Mutating a nanobody against sigma-70

The target was RNA polymerase subunit sigma-70 from Phaeodactylibacter, possibly a single domain of it.

Target sequence: MPNKAKHPAPDFETVLQQHRGIIFKVARLYTRNEADFEDLVQDISIQIWQSLGNYKPAYALSTWLYRIALNVSIDRLRREERRQRHQEVFEALPHTGQPGQPSGRSEQLYRWVQALPPLERALMLLYLEDYPHGEIGEMLGISKSNVGTKISRLKQRLKKELK

Starting nanobody, numbered sequentially like the target: QVQLVESGGGLVQAEGSLRLSCLVSGDIFPLSSLGWYRQAPGKQREFVARILPFDEISYADSVRGRFTISKDNSKKTLYLQMGSLQPEDTAVYYCRLKFRRSYWGQGTQVTVSS

Predicted starting complex, target first:
């Protein structure tokens, strides 16, 4: 059970609620159905709750949330790929496969990113959110130089494959 | 141990309203997903409404604008306010709590006559 007695100041909860879209954005990027999405949102939320004492005001809240959400999501996806998931979920709902919903460039870009390996999804997402390469490297545990090389290659692929 | 008990179902005329309640025994975790599902005769159980962690609410398209999901943590109760009811809303309505696995109530029958 989460610790209800340890609670950040009311302003922090309000700011967290205002940025909750980061959690859902990342969870959508790393799942393919509503049941997995709900599970991943819960896993991310548990990690955020357990990490509340580690949040420092010197960090942008969005950076802290992306770090947690991406690391949980990448770890979960890698574990699932090793285990060959075939769980049927009773409450599963259609979501990403919304048939007949090809859409503008935003939906095409989202699907393109979703097809990337787990680390590359995070790189593209953070790049598209205008994070500097150094910060991306710190968030993902790779060098700034490595981030730059990988993003350059991904951008080149994107130009070829999406337009 | 988590148990869920629905109440508030019944027979109502079209365009009428009902409020369903779901009492949760045990703790409602702030990290739980809470929701309502329904099952009409001969059909699979379908999603109606859900409150995710951080109070993100979603509705099935068929009920959006007519139904309102809410909760009261002090009473450990989940609600579904149903308005503008139509015969196609006739179903057994189930309360669900998800924390790692799903916990379901016994269901409450809602019947909407024309």
């Amino acid at each position: 059970m989460p610790n209800k007695a340890k609670h950040p100041a009311p302003d922090f909860e309000t700011v967290l609620q205002q940025h909750r879209g980061i959690i859902f954005k990342v969870a959508r990027l790393y799942t393919r159905n509503e049941a997995d999405f709900e599970d991943l949102v819960q896993d991310i939320s548990i990690q955020i709750w357990q990490s509340l004492g580690n949040y420092k005001p010197a960090y942008a809240l969005s950076t802290w949330l992306y770090r947690i959400a991406l690391n949980v999501s990448i770890d979960r996806l890698r574990r699932e790929e090793r285990r060959q998931r075939h769980q049927e979920v009773f409450e599963a709902l259609p979501h990403t496969g919304q048939p007949g919903q090809p859409s503008g460039r935003s939906e095409q870009l989202y699907r393109w990113v979703q097809a990337l390996p787990p680390l590359e999804r995070a790189l593209m997402l953070l790049y598209l959110e205008d994070y500097p390469h150094g910060e991306i490297g710190e968030m993902l545990g790779i060098s700034k130089s490595n981030v730059g090389t990988k993003i350059s290659r991904l951008k080149q692929r994107l130009k070829k494959e999406l337009k | 141990q988590v148990q869920l008990v629905e109440s508030g179902g019944g027979l109502v005329q079209a365009e009428g309203s009902l409020r369903l309640s779901c009492l949760v025994s045990g703790d409602i975790f702030p990290l739980s997903s809470l929701g309502w599902y329904r099952q009409a005769p001969g059909k699979q159980r379908e999603f109606v409404a859900r409150i995710l962690p951080f109070d993100e609410i979603s509705y099935a398209d068929s009920v959006r604008g007519r139904f309102t999901i809410s909760k009261d943590n002090s009473k450990k109760t989940l609600y579904l306010q149903m308005g503008s009811l139509q015969p196609e809303d006739t179903a057994v309505y189930y309360c669900r709590l998800k924390f790692r696995r799903s916990y379901w109530g016994q269901g409450t029958q809602v019947t909407v006559s024309s």

All structures and effects on binding are predictions rather than measurements, and they may be mistaken.

1. The first mutation was P30→I, in the binder's CDR1, where the proline had no steady contact with the target. The mutant ranked higher and became the running best. Isoleucine made no steady contact either, but the pose shifted. Binder L52 gained packing on target F37 and V41, and binder F54 on target F24, while contacts were lost with target R20, Q42 and I46. Removing the rigid proline may have let the loops settle more favorably.

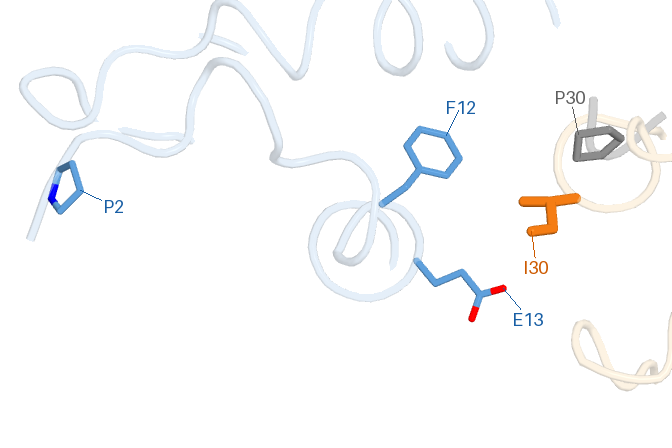
P30→I near target P2, F12 and E13, with the old side chain gray, the new one orange and target residues blue. Here and below, any dashes link polar atoms that lie close in one sampled model; a bond that most other predictions lack is treated as absent in the text.

2. K98→R changed a CDR3 lysine that formed a salt bridge with target D39 and a backbone hydrogen bond to Q42. It was predicted to diminish binding sharply. Arginine kept both interactions, but binder F54 lost target F24, and binder E56 lost R28 and F37. The bulkier guanidinium group may have disturbed the fit, though the local contacts do not explain so large a drop.

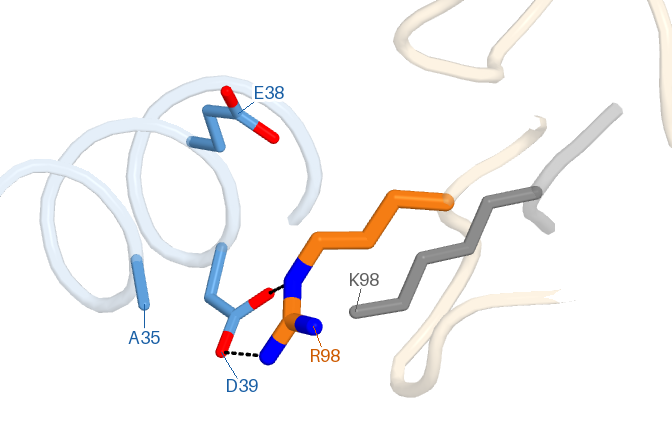
K98→R beside target A35, E38 and D39.

3. Next came P53→V + E56→Y + F99→L + S102→E. In CDR2, P53 had rested on target S45, and E56 had packed on F24 and F37 and paired with R28. In CDR3, F99 had touched target I46, while S102 had no steady partner. This mutant ranked lower. V53 kept S45, Y56 kept the two target rings and hydrogen-bonded to R28, and L99 touched Q42 and I46. Binder F54 lost target I48, but no single mutation could be blamed.

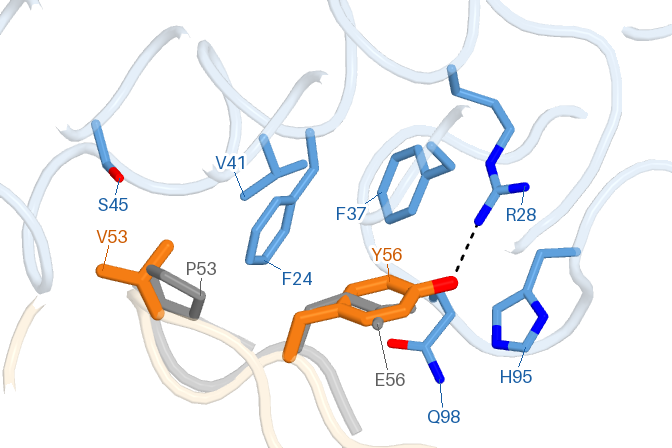
E56→Y and P53→V with target F24, R28, F37, V41 and S45.

4. R50→K + L52→V + F54→G + R96→L altered three CDR2 residues and one in CDR3. R50 and R96 had formed salt bridges with target E34 and E38, respectively, and L52 had packed on F37, E38 and V41. F54 had nestled among target L16, R20, I23, F24, S45 and I48. The mutant was predicted to bind much more weakly. In a shifted pose, K50 paired with target E38, but V52 retained only E38, G54 merely grazed the surface and L96 had no steady contact. Losing both nonpolar bulk and a salt bridge probably contributed.

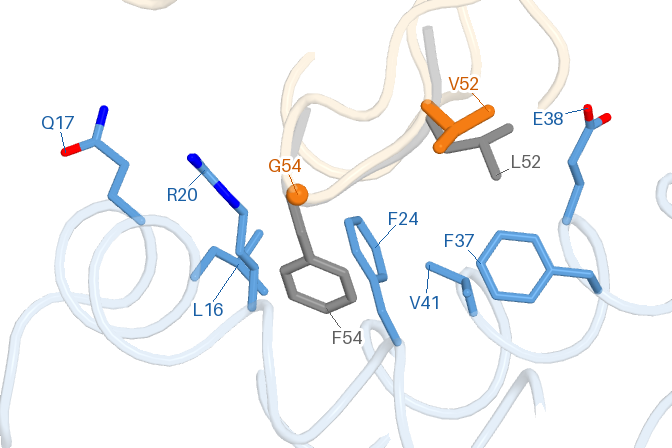
F54→G and L52→V facing target L16, R20, F24, F37 and V41.

5. P53→A + F54→L + E56→N + K98→F replaced the binder residues at target S45, the pocket around I23, the F24 and F37 surface, and D39, respectively. The combination ranked far lower. No reliable pose emerged, so new contacts could not be read. Removing the pocket's aromatic ring and the charge facing D39 may both have mattered.

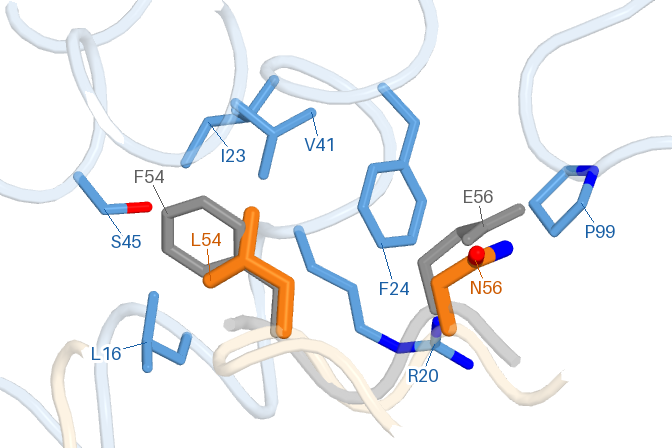
F54→L and E56→N with target L16, R20, I23, F24 and V41.

6. F29→S + I30→P + E56→Y + K98→L changed two CDR1 residues lacking steady contacts, along with the partners of target R28 and D39. Together they were predicted to be very harmful. The pose moved, Y56 packed on target F24 and F37 without bonding to R28, and L98 lay against E38 and Q42 with no salt bridge. The restored proline and the lost lysine were both plausible causes.

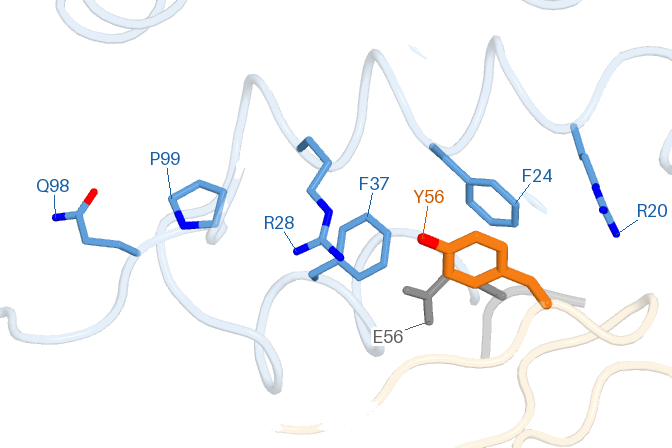
E56→Y near target R20, F24, R28 and F37.

7. F99→L was then tested alone, removing the CDR3 ring that packed on target I46. Binding was predicted to be far weaker. Leucine touched target M1 and Q42 instead. A branched aliphatic chain was probably a poor substitute for the broad aromatic face, although mutant 3 had carried it with a smaller overall penalty.

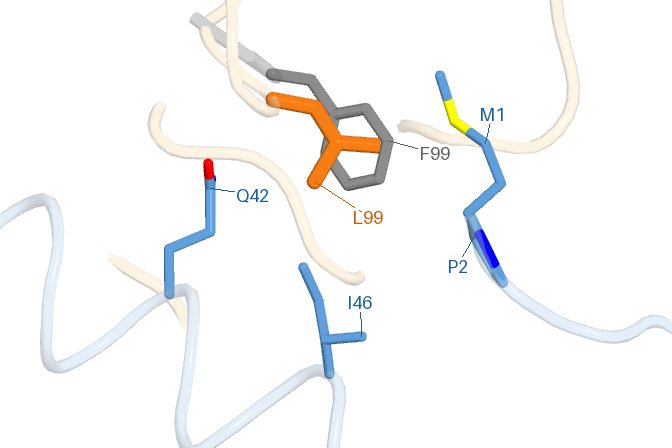
F99→L with target M1, P2, Q42 and I46.

8. I28→N put a polar side chain at a CDR1 position with no steady target contact. It was predicted to boost binding and was kept in the running best. Asparagine also stayed clear of the target, and the only gain was packing of binder R50 on target E38. An effect on loop shape was possible, but the contacts offered little explanation.

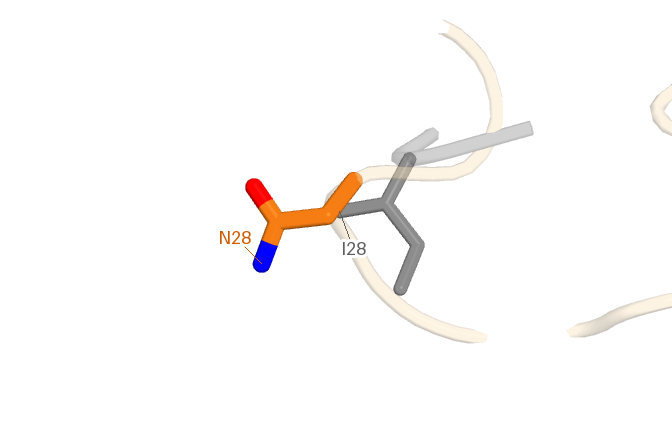
I28→N, with no target residue close enough to be drawn.

9. E56→Q neutralized the CDR2 glutamate that paired with target R28 and lay on F24 and F37. The mutation was predicted to be harmless but no improvement, so it was not kept. Glutamine preserved the packing without the salt bridge, suggesting that the negative charge was dispensable.

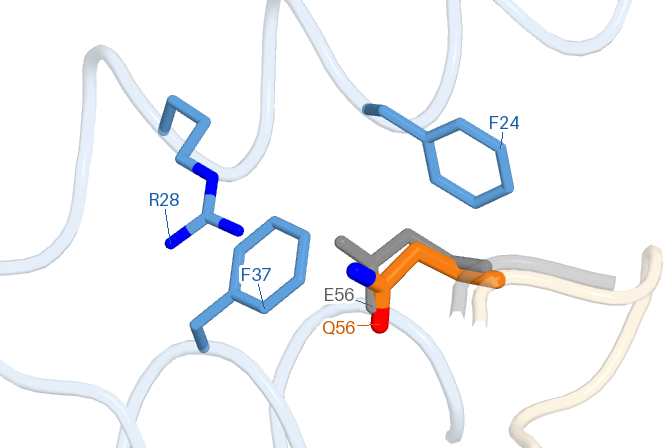
E56→Q beside target F24, R28 and F37.

10. K98→E reversed the charge of a lysine that now bridged to both target E38 and D39. The mutant ranked far below the running best and gave no dependable pose. Repulsion from the acidic pair was a likely cause, although the arginine mutant had shown that positive charge alone was not enough.

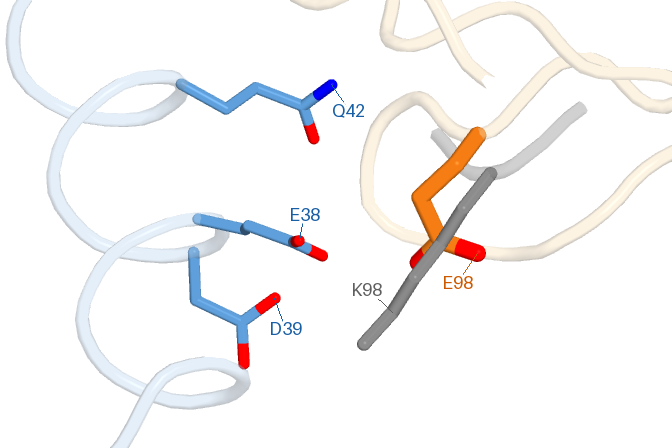
K98→E with target E38, D39 and Q42.

11. S32→D + P53→T + E56→F + F99→L spanned all three loops. S32 had brushed target Q42, P53 had touched S45, E56 had met F24, R28 and F37, and F99 had covered Q42 and I46. The set was predicted to diminish binding greatly, and the binder could not be placed with confidence. F99→L had been costly alone, so the other three mutations could not be judged.

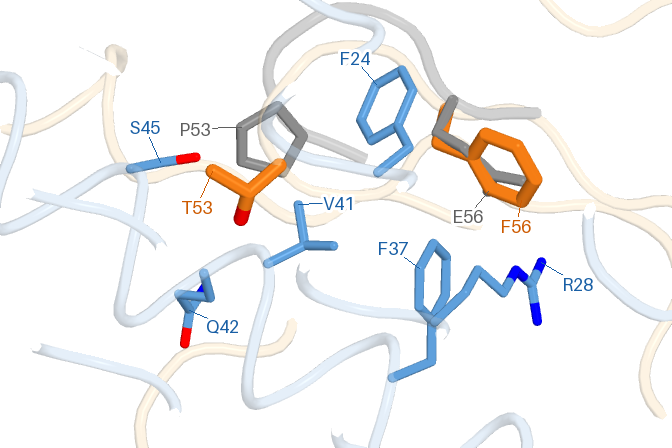
E56→F and P53→T, laid onto the earlier design's pose, with target F24, R28, F37 and S45.

12. F99→T put a small polar residue in place of the ring on target Q42 and I46. It ranked much lower. Threonine scarcely reached Q42, and neighboring binder R100 lost its backbone hydrogen bond to that residue. The side chain was probably too short to cover this part of the helix.

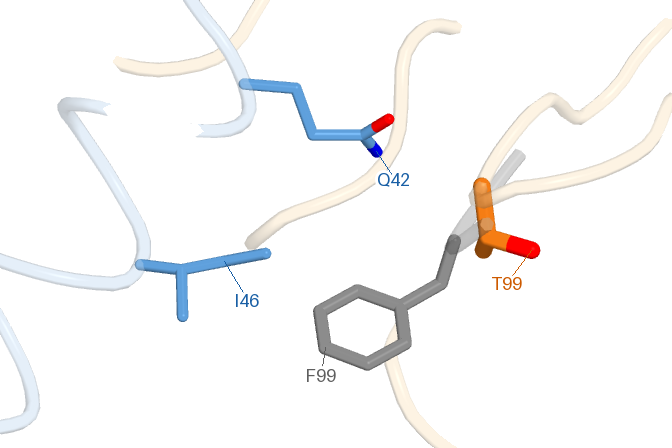
F99→T facing target Q42 and I46.

13. S32→Y + E56→Y + S58→T + F99→Y came next. S32 and CDR2's S58 had only grazed target Q42 and E34, respectively. E56 had met target F24, R28 and F37, and F99 had packed on Q42 and I46. The mutant was predicted to bind more tightly and became the running best. Y56 lay on the two target rings and hydrogen-bonded to R28, Y99 preserved the phenylalanine's packing, and binder I30 reached target W49. Y32 and T58 made little or no contact. Tyrosine's ring and hydroxyl plausibly suited position 56, but that mutation had also appeared in two lower-ranked mutants, so the credit belonged to the set.

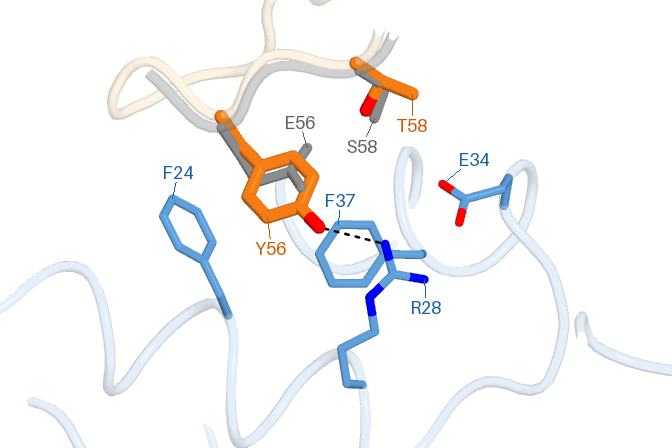
E56→Y and S58→T with target F24, R28, E34 and F37.

14. F54→E introduced a charge into the target pocket of L16, Q17, R20, I23, F24, S45 and I48. It was predicted to be strongly harmful. Glutamate kept several contacts and hydrogen-bonded to target S45, but lost Q17 and I48, while binder P53 and D55 lost their holds on S45 and Q17. One new hydrogen bond probably could not pay for burying a carboxylate among nonpolar side chains.

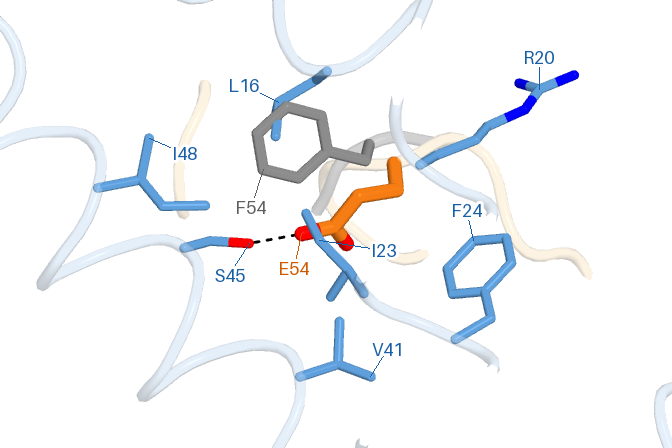
F54→E among target L16, R20, I23, F24, S45 and I48.

15. Y99→S removed the tyrosine ring from target Q42 and I46. The mutant ranked lower. Serine made only glancing contact with Q42 and none with I46, again suggesting that this site favored a large aromatic residue.

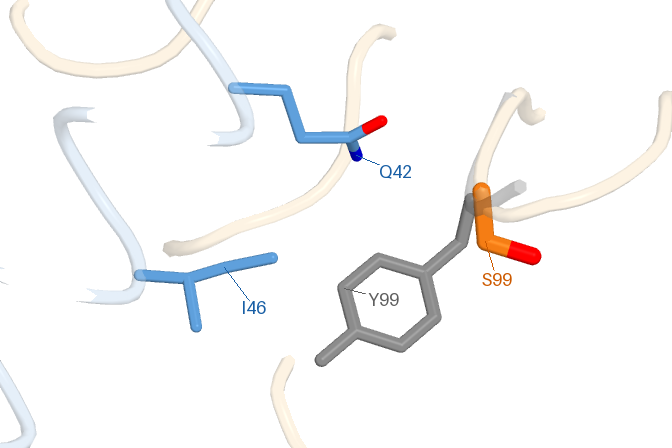
Y99→S opposite target Q42 and I46.

16. I30→L swapped the CDR1 residue on target W49 for its isomer. The ranking was essentially unchanged, and isoleucine was retained. Leucine only brushed target E13 and W49, so close packing here seemed to matter little.

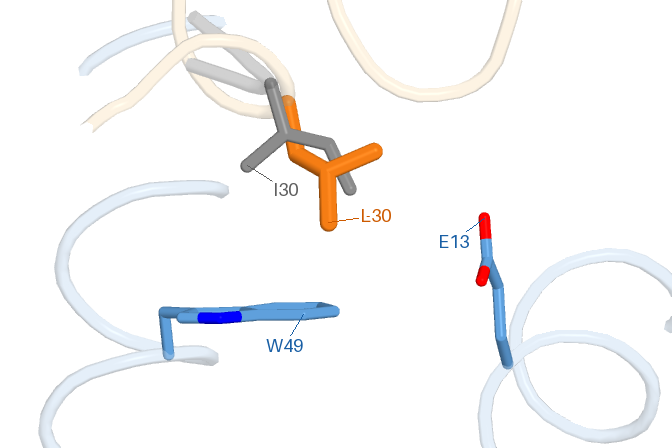
I30→L near target E13 and W49.

The best design overall was mutant 13, carrying I28→N + P30→I + S32→Y + E56→Y + S58→T + F99→Y. It ranked far above the starting nanobody, and its interface was predicted with confidence.

Final sequence: QVQLVESGGGLVQAEGSLRLSCLVSGDNFILYSLGWYRQAPGKQREFVARILPFDYITYADSVRGRFTISKDNSKKTLYLQMGSLQPEDTAVYYCRLKYRRSYWGQGTQVTVSS

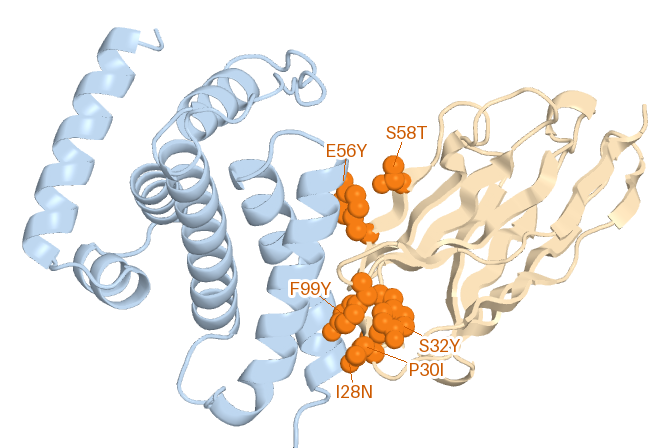
The final complex, with the target pale blue, the binder pale orange and the side chains that differ from the start as orange spheres.

Against this helical surface, the predictions favored three anchors on the binder: phenylalanine at 54 in the pocket around target L16, I23, F24 and I48, lysine at 98 facing target D39, and phenylalanine or tyrosine at 99 over target Q42 and I46. Position 56 covered target F24 and F37 and accepted glutamate, glutamine or, in one combination, tyrosine. At 30, isoleucine ranked above proline, and leucine served about as well. Binder L31, L52 and P53 added packing, and S33 and R96 supplied polar partners for target E38, though none was tested alone. The changes predicted to be worth avoiding were a negative charge at 54, the loss of the ring at 54 or 99, and every replacement tried for binder K98, even arginine.